User: The target is a bacterial anti-sigma factor antagonist, and the binder is a nanobody.

Target sequence: MNYEVTEENGVTCIKINLKRATVDVVKEFKAFLFDIIDNQQKKKIILDLSNVEFVDSSFLGAVVSGLKKVTSIKGDIKVVELQPPVRAMFELTRLYKVFEIFDNKQDAINSF

Starting nanobody: EVQLVESGGGLVQAGGSLRLSCAASGFTVSDHYIGWYRQAPGKQRVVVASIFSTGNTNYANSVKGRFTISRDNAKNTVYLQMNSLKPEDTAVYYCARGVEVGDDEEWSWGQGTQVTVSS

Predicted starting complex, target first:
Amino acid sequence: MNYEVTEENGVTCIKINLKRATVDVVKEFKAFLFDIIDNQQKKKIILDLSNVEFVDSSFLGAVVSGLKKVTSIKGDIKVVELQPPVRAMFELTRLYKVFEIFDNKQDAINSF
Amino acid sequence: EVQLVESGGGLVQAGGSLRLSCAASGFTVSDHYIGWYRQAPGKQRVVVASIFSTGNTNYANSVKGRFTISRDNAKNTVYLQMNSLKPEDTAVYYCARGVEVGDDEEWSWGQGTQVTVSS
Repeated sequence: MNYEVTEENGVTCIKINLKRATVDVVKEFKAFLFDIIDNQQKKKIILDLSNVEFVDSSFLGAVVSGLKKVTSIKGDIKVVELQPPVRAMFELTRLYKVFEIFDNKQDAINSF
Repeated sequence: EVQLVESGGGLVQAGGSLRLSCAASGFTVSDHYIGWYRQAPGKQRVVVASIFSTGNTNYANSVKGRFTISRDNAKNTVYLQMNSLKPEDTAVYYCARGVEVGDDEEWSWGQGTQVTVSS
């Protein structure tokens, strides 16, 4: 099961159960994420990357597309539990300027 | 041109089973993300199960182990096998197709089929 969804205090947590989140899963991931935003109207989203060891720019682009979509309905996507290589990619692409990043899920939940 | 038609709903006692069908026309089901959703009276529509173009599946926690999504490409149909039904499963069930258009996703919906589970 590549994606695990839980609800806590009105916040939707999406856990990515992939070691590598790259271009080959972008179509699948976008469909899943957009279903949650478009068809389930979830506005408060946490993306849990704790199991993810590597991302590429295509996957990060899909996350940015999700942020744009959820922002249009006055929501947000927050990112939690980045492993060092993935954190480095957020720094390299300057995505720490667009996403709030937390070391643990509970802090992200409480920030909504 | 694009149509999804749900069928197989009805009245069933708790513990029973139903098989829902989503017959598609105007597109090939195996090329797309297809989901089953349900909407109970007074509640928001929620996802129940989904099948990706790759054949991978995803389930809501409330139905794991009881419901199975599958597809038959020869019949261009997606199924939801619902076992061990509970009164909480009472809802209108919808199927929908997602398709990537540009940087976005477009959705086509069926009209829904009623499932009623009596206690």

Where do they meet?

Advisor: Mainly along a helical stretch of the target, where nonpolar Ala31, Phe32 and Phe34 lie among charged Glu28, Lys30, Asp35 and Asp38. The nanobody covers it with all three CDR loops and some framework residues. Numbering runs sequentially along each chain, with no antibody scheme. All structures and binding outcomes here are computed estimates, and none has been measured.

User: Quick check on the binder edit p.Glu100Asp: gain, loss, or wash?

Advisor: A large predicted loss. In the starting design, this CDR3 glutamate forms a salt bridge with target Lys30. Aspartate keeps the charge but is one carbon shorter, so reach may matter. The variant has no reliable pose to confirm that.

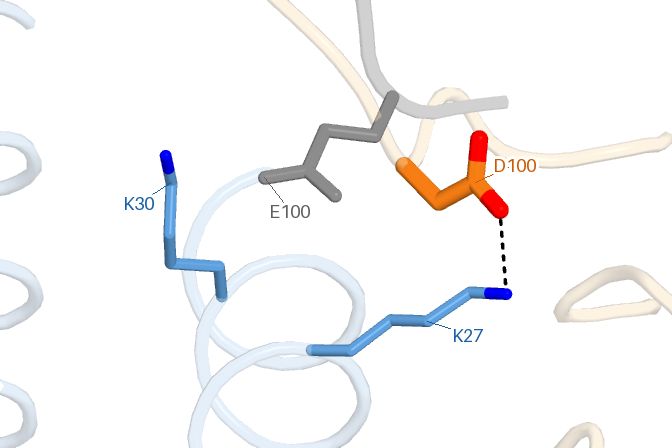
Binder edit p.Glu100Asp, with the old side chain gray, the new one orange, and target Lys27 and Lys30 blue. In every panel, a dashed line is a polar contact in that particular model; some don't hold up in repeat predictions, and the text doesn't count them.

User: Assume p.Phe52His is introduced. Is binding predicted to drop?

Advisor: Yes, it is predicted to drop sharply. Binder Phe52, in CDR2, rests against target Tyr3, Glu28 and Phe32. Histidine's smaller, more polar ring probably suits that largely aromatic patch less well, though its placement is uncertain.

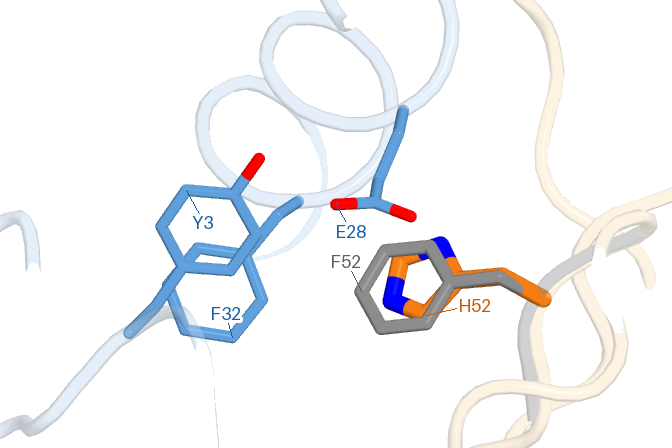
Edit p.Phe52His, overlaid on the earlier pose, with target Tyr3, Glu28 and Phe32.

User: If the best design so far acquires p.Trp107Tyr, which way does binding move?

Advisor: Far downward, the prediction says. Binder Trp107, in CDR3, lies across target Phe34, Asp35, Asp38 and Asn39 and hydrogen-bonds to Asp38. No dependable pose emerges with tyrosine, whose single ring may be too small to span that surface.

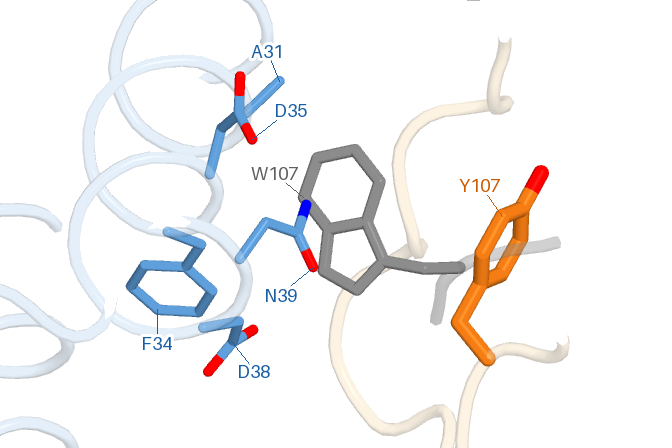
Edit p.Trp107Tyr, overlaid on the earlier pose, with target Phe34, Asp35, Asp38 and Asn39.

User: Characterise the effect of p.Tyr33Met on binding.

Advisor: Very unfavourable: predicted binding suffers badly. Binder Tyr33, in CDR1, touches target Ala31, Phe32 and Asp35, with a hydrogen bond to Asp35. Methionine has neither the ring nor the hydroxyl, a plausible cause, although its own contacts are unresolved.

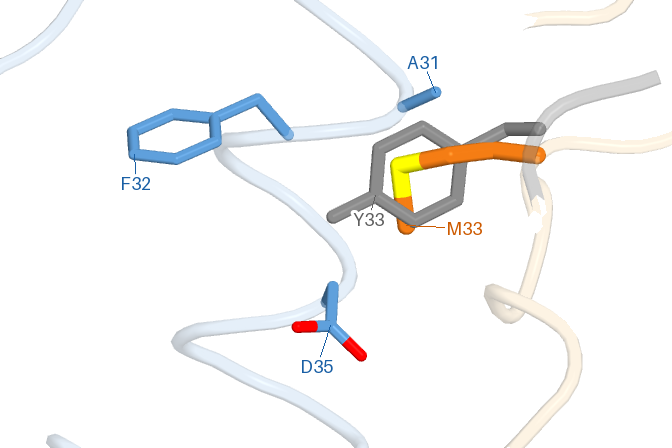
Edit p.Tyr33Met beside target Ala31, Phe32 and Asp35.

User: Is p.Asn56Ser a gain, a loss, or a wash?

Advisor: A heavy loss, as modelled. Binder Asn56, in CDR2, hydrogen-bonds to target Glu28. Serine may be too short to do the same, but this design cannot be placed with confidence, so that remains a guess.

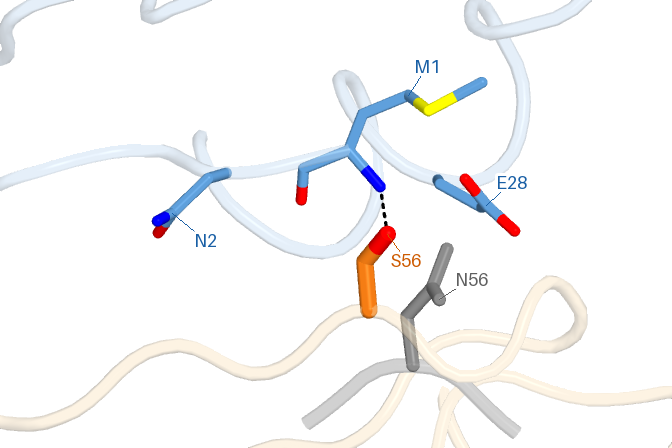
Edit p.Asn56Ser with target Met1, Asn2 and Glu28.

User: Suppose p.Phe52Val goes in. Should binding fall?

Advisor: Yes, a steep fall is predicted. Valine is hydrophobic, but probably cannot cover target Tyr3, Glu28 and Phe32 as the phenyl ring does. Its pose is uncertain, yet the outcome suggests that being nonpolar is not enough here.

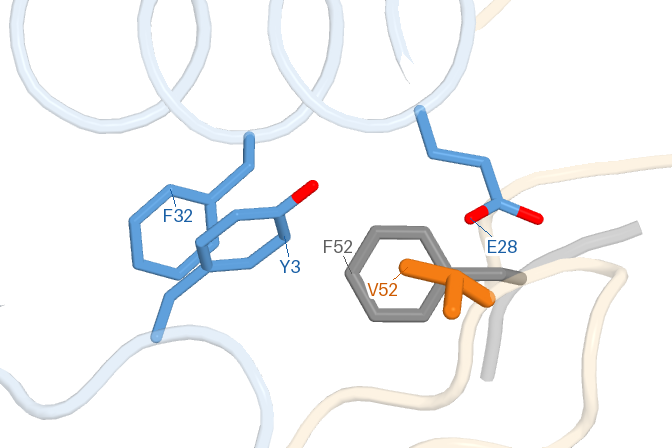
Edit p.Phe52Val beside target Tyr3, Glu28 and Phe32.

User: Where would p.Tyr33Trp take binding?

Advisor: Downward, most likely. Tryptophan still lies against target Ala31 and Asp35, but loses tyrosine's hydrogen bond to Asp35 and its contact with Phe32. Binder Asn58 also comes away from target Phe32. The bulkier ring seems to fit less well.

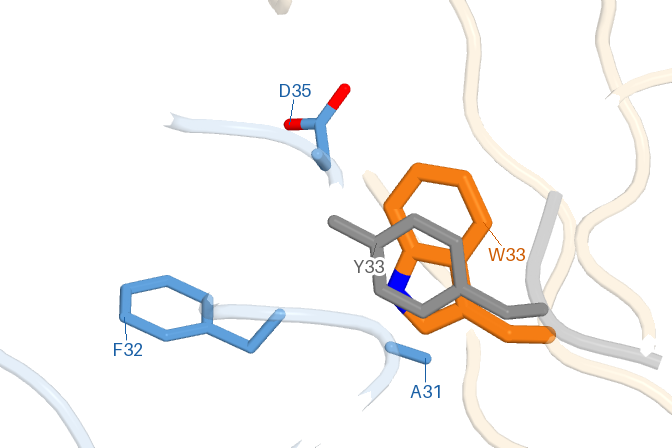
Edit p.Tyr33Trp with target Ala31, Phe32 and Asp35.

User: How would you characterise p.Phe52Asp?

Advisor: Strongly unfavourable for predicted binding. It removes the ring that meets target Tyr3 and Phe32 and could put a negative charge beside target Glu28. Either might hurt, and there is no trustworthy pose to separate them.

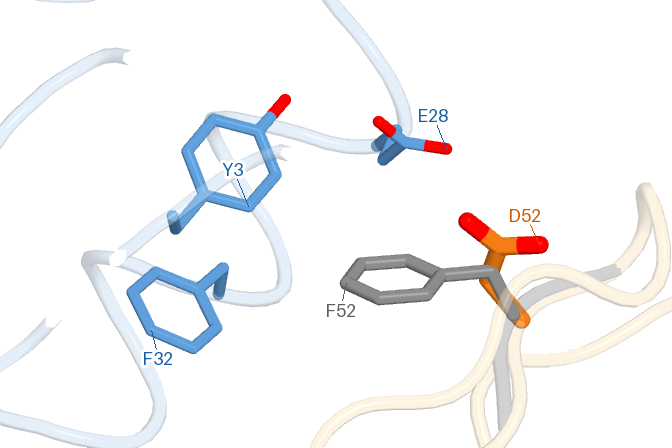
Edit p.Phe52Asp, overlaid on the earlier pose, with target Tyr3, Glu28 and Phe32.

User: Quick check on p.Thr54Ser: gain, loss, or wash?

Advisor: A predicted gain. This CDR2 threonine hydrogen-bonds to target Glu28. Serine keeps that interaction and adds a backbone hydrogen bond with the same residue, while binder Asn56 loses its bond there. Shedding the methyl group may let the loop settle more comfortably against the glutamate. The edit is carried forward in the best design so far.

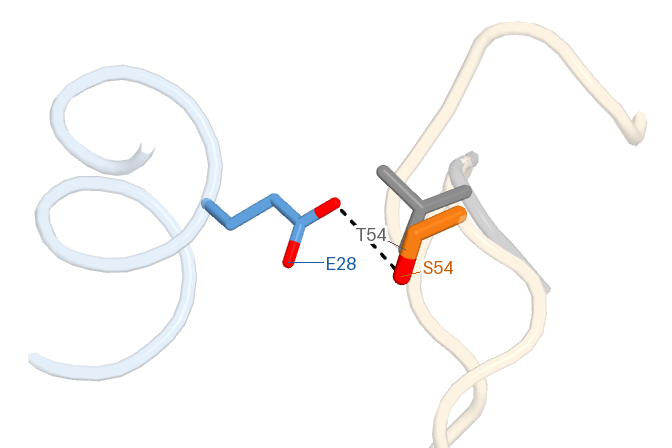
Edit p.Thr54Ser beside target Glu28.

User: Assume p.Phe52Pro is added to that design. Is binding expected to drop?

Advisor: Yes, it is expected to drop a long way, and the binding geometry becomes uncertain. Proline offers no aromatic face to target Tyr3 and Phe32, and it may also distort the CDR2 backbone.

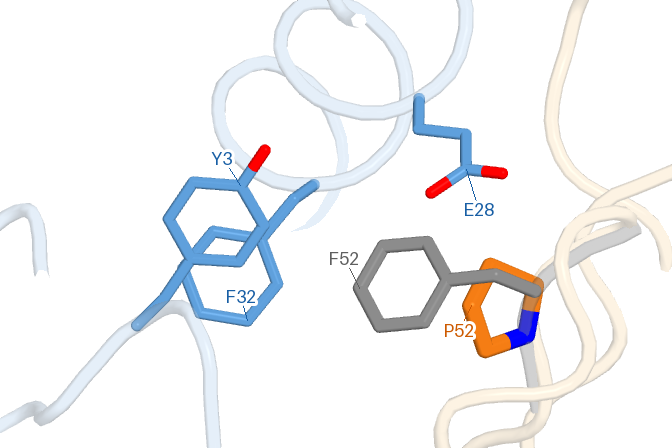
Edit p.Phe52Pro, overlaid on the earlier pose, with target Tyr3, Glu28 and Phe32.

User: If the best design so far takes on p.Trp107Ser, where does binding go?

Advisor: Steeply downward in the prediction, with no convincing pose. Serine can hydrogen-bond but offers little surface to target Phe34, Asp35, Asp38 and Asn39. As with tyrosine, the likely problem is losing the broad indole ring.

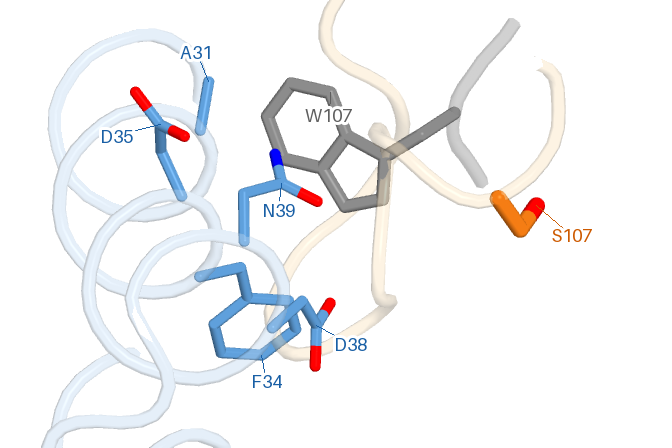
Edit p.Trp107Ser, overlaid on the earlier pose, with target Phe34, Asp35, Asp38 and Asn39.

User: Describe the effect of p.Val99Lys.

Advisor: Very unfavourable: computed binding suffers greatly. Binder Val99, in CDR3, has no consistent contact with the target, and the lysine variant cannot be placed reliably, so contacts don't explain this. An effect on loop shape is possible.

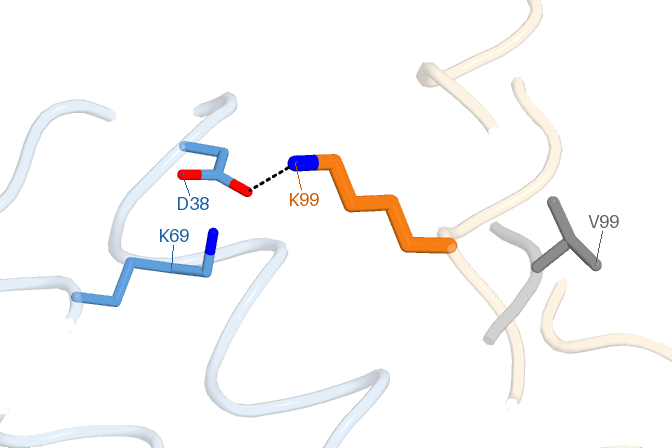
Edit p.Val99Lys with target Asp38 and Lys69.

User: Gain, loss, or wash for p.Glu100Trp?

Advisor: A large predicted loss. Tryptophan cannot form the salt bridge to target Lys30, and where it sits instead is unclear. Taken with the aspartate design, this suggests that both glutamate's charge and its length matter.

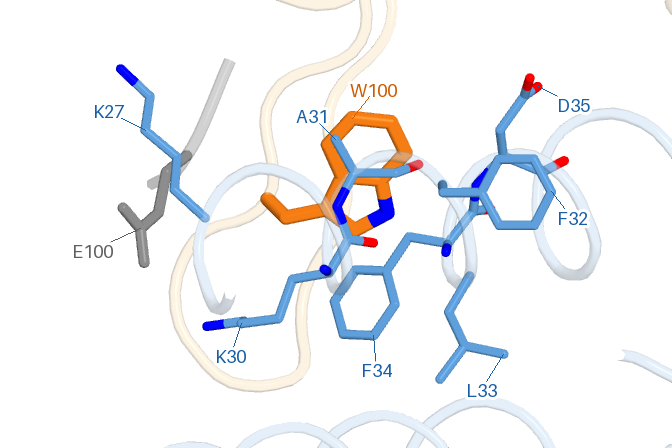
Edit p.Glu100Trp, overlaid on the earlier pose, with target residues including Lys27, Lys30 and Phe34.

User: Suppose p.Ser54Pro is introduced. Does predicted binding drop?

Advisor: Yes, it is predicted to drop severely. Proline lacks both a hydroxyl and a backbone NH, and makes no lasting target contact. Binder Asn56 regains target Glu28, but binder Phe52 leaves target Tyr3 and Phe32 and picks up Lys27, while binder Lys64 loses target Met1. The disturbance appears to spread well beyond the edited residue.

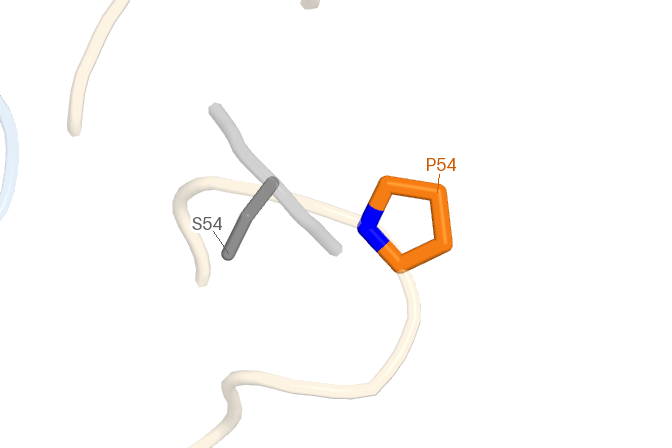
Edit p.Ser54Pro, with the old binder overlaid on the new pose and no target residue near enough to draw.

User: Which direction would binding move with p.Phe52Gly?

Advisor: Far downward, most likely. Glycine leaves no side chain to meet target Tyr3, Glu28 and Phe32, and no clear pose emerges. Like the other replacements here, it points to a need for the phenyl ring.

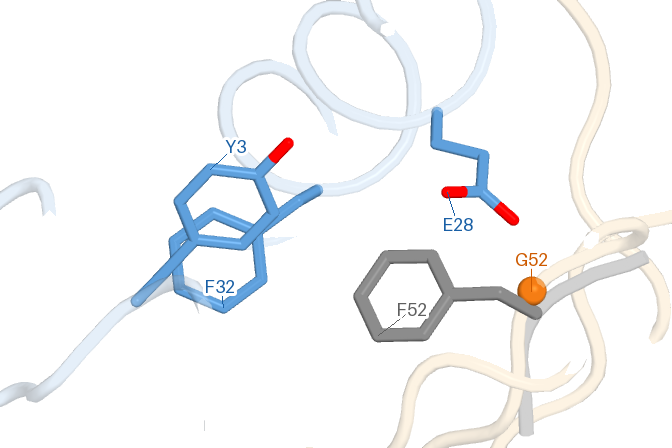
Edit p.Phe52Gly beside target Tyr3, Glu28 and Phe32.

User: Characterise the effect of p.Glu105Tyr.

Advisor: Very favourable: predicted binding improves greatly. This CDR3 glutamate lies against nonpolar target Ala31 and Phe34. Tyrosine keeps those contacts, extends to target Lys30 and hydrogen-bonds to the backbone of Ala31. An aromatic ring probably suits this surface better than a carboxylate does.

Elsewhere, binder Asn56 recovers its hydrogen bond to target Glu28, binder Tyr59 meets target Met1, and binder Glu100 nestles against target Lys30. The edit joins p.Thr54Ser in the best design so far.

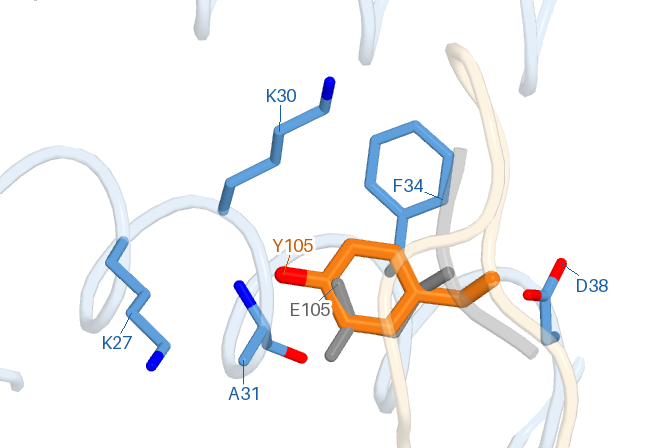
Edit p.Glu105Tyr with target residues including Lys30, Ala31 and Phe34.

User: Quick check on p.Ser50Lys: gain, loss, or wash?

Advisor: A predicted loss. Binder Ser50, in CDR2, only grazes target Asp35. Lysine forms a salt bridge with it and leans on target Phe32, but binder Asn58 loses its packing against target Tyr3 and Phe32. The new charge pair apparently fails to repay that disruption, so the serine stays.

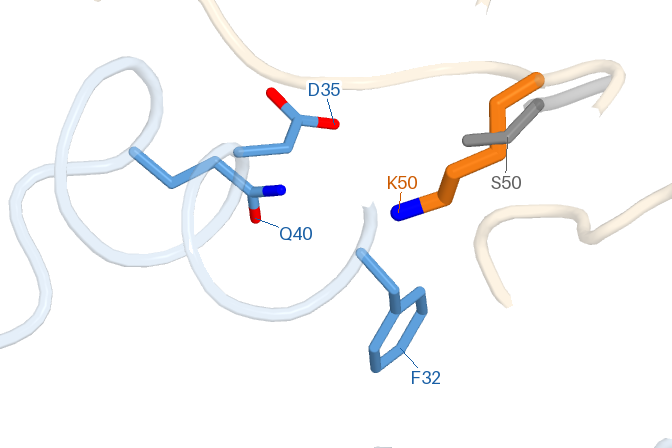
Edit p.Ser50Lys beside target Phe32, Asp35 and Gln40.

User: Assume p.Tyr105His is introduced. Is binding predicted to drop?

Advisor: No, it is predicted to stay about level. Histidine still covers target Lys30, Ala31 and Phe34, without the hydrogen bond to the Ala31 backbone. Binder Glu100 and Asp104 also lose packing against target Lys30 and Lys69, respectively. The ring's coverage may therefore matter more than the hydrogen bond. With no clear gain, tyrosine is kept.

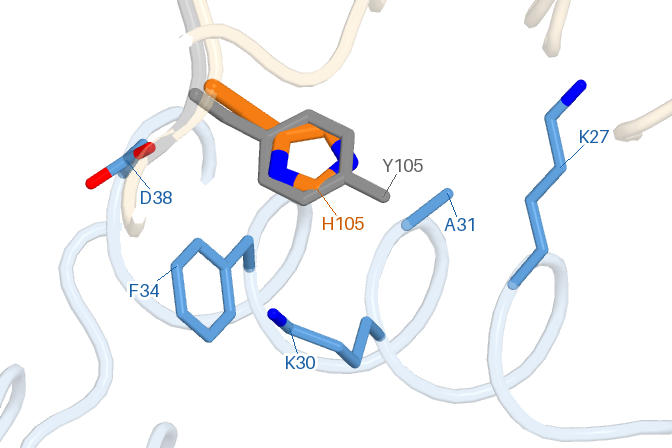
Edit p.Tyr105His with target residues including Lys30, Ala31 and Phe34.

User: Which design is best overall?

Advisor: The one carrying p.Thr54Ser and p.Glu105Tyr. It is predicted to bind far better than the starting nanobody, and its interface is modelled with confidence.

Its sequence: EVQLVESGGGLVQAGGSLRLSCAASGFTVSDHYIGWYRQAPGKQRVVVASIFSSGNTNYANSVKGRFTISRDNAKNTVYLQMNSLKPEDTAVYYCARGVEVGDDYEWSWGQGTQVTVSS

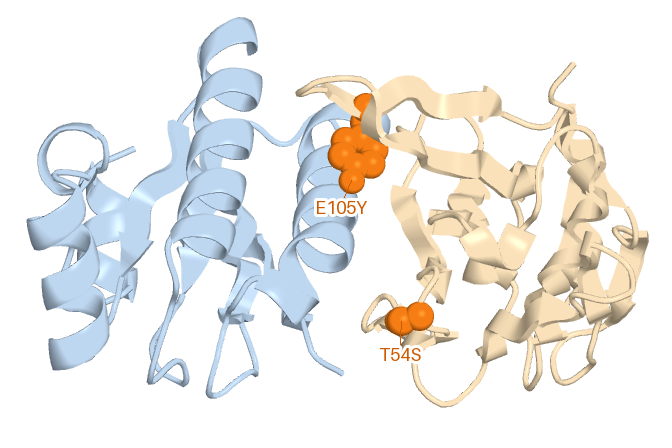
The whole final complex, with the target pale blue, the binder pale orange, and the side chains from p.Thr54Ser and p.Glu105Tyr as orange spheres.

User: What does this target want from a binder?

Advisor: The predictions favor well-fitted rings along its helix. Binder Tyr33 covers target Ala31 and Phe32 while bonding to Asp35, binder Phe52 meets target Tyr3 and Phe32, and binder Trp107 spans target Phe34, Asp35, Asp38 and Asn39. Binder position 105 also prefers a ring over target Lys30, Ala31 and Phe34, with tyrosine and histidine about equal.

Around those rings, they favor binder Glu100 pairing with target Lys30, and binder Asn56 bonding to target Glu28. Serine is preferred at binder position 54, although its own bonds to Glu28 are not among the final design's steady contacts.

They argue against replacing binder Tyr33, Phe52 or Trp107, even with the other aromatics tried, and against shortening binder Asn56 or Glu100. They also disfavor proline at binder position 54, tryptophan at 100, and lysine at 99 or 50. At position 50, keeping the neighbouring packing appears to be worth more than adding a salt bridge.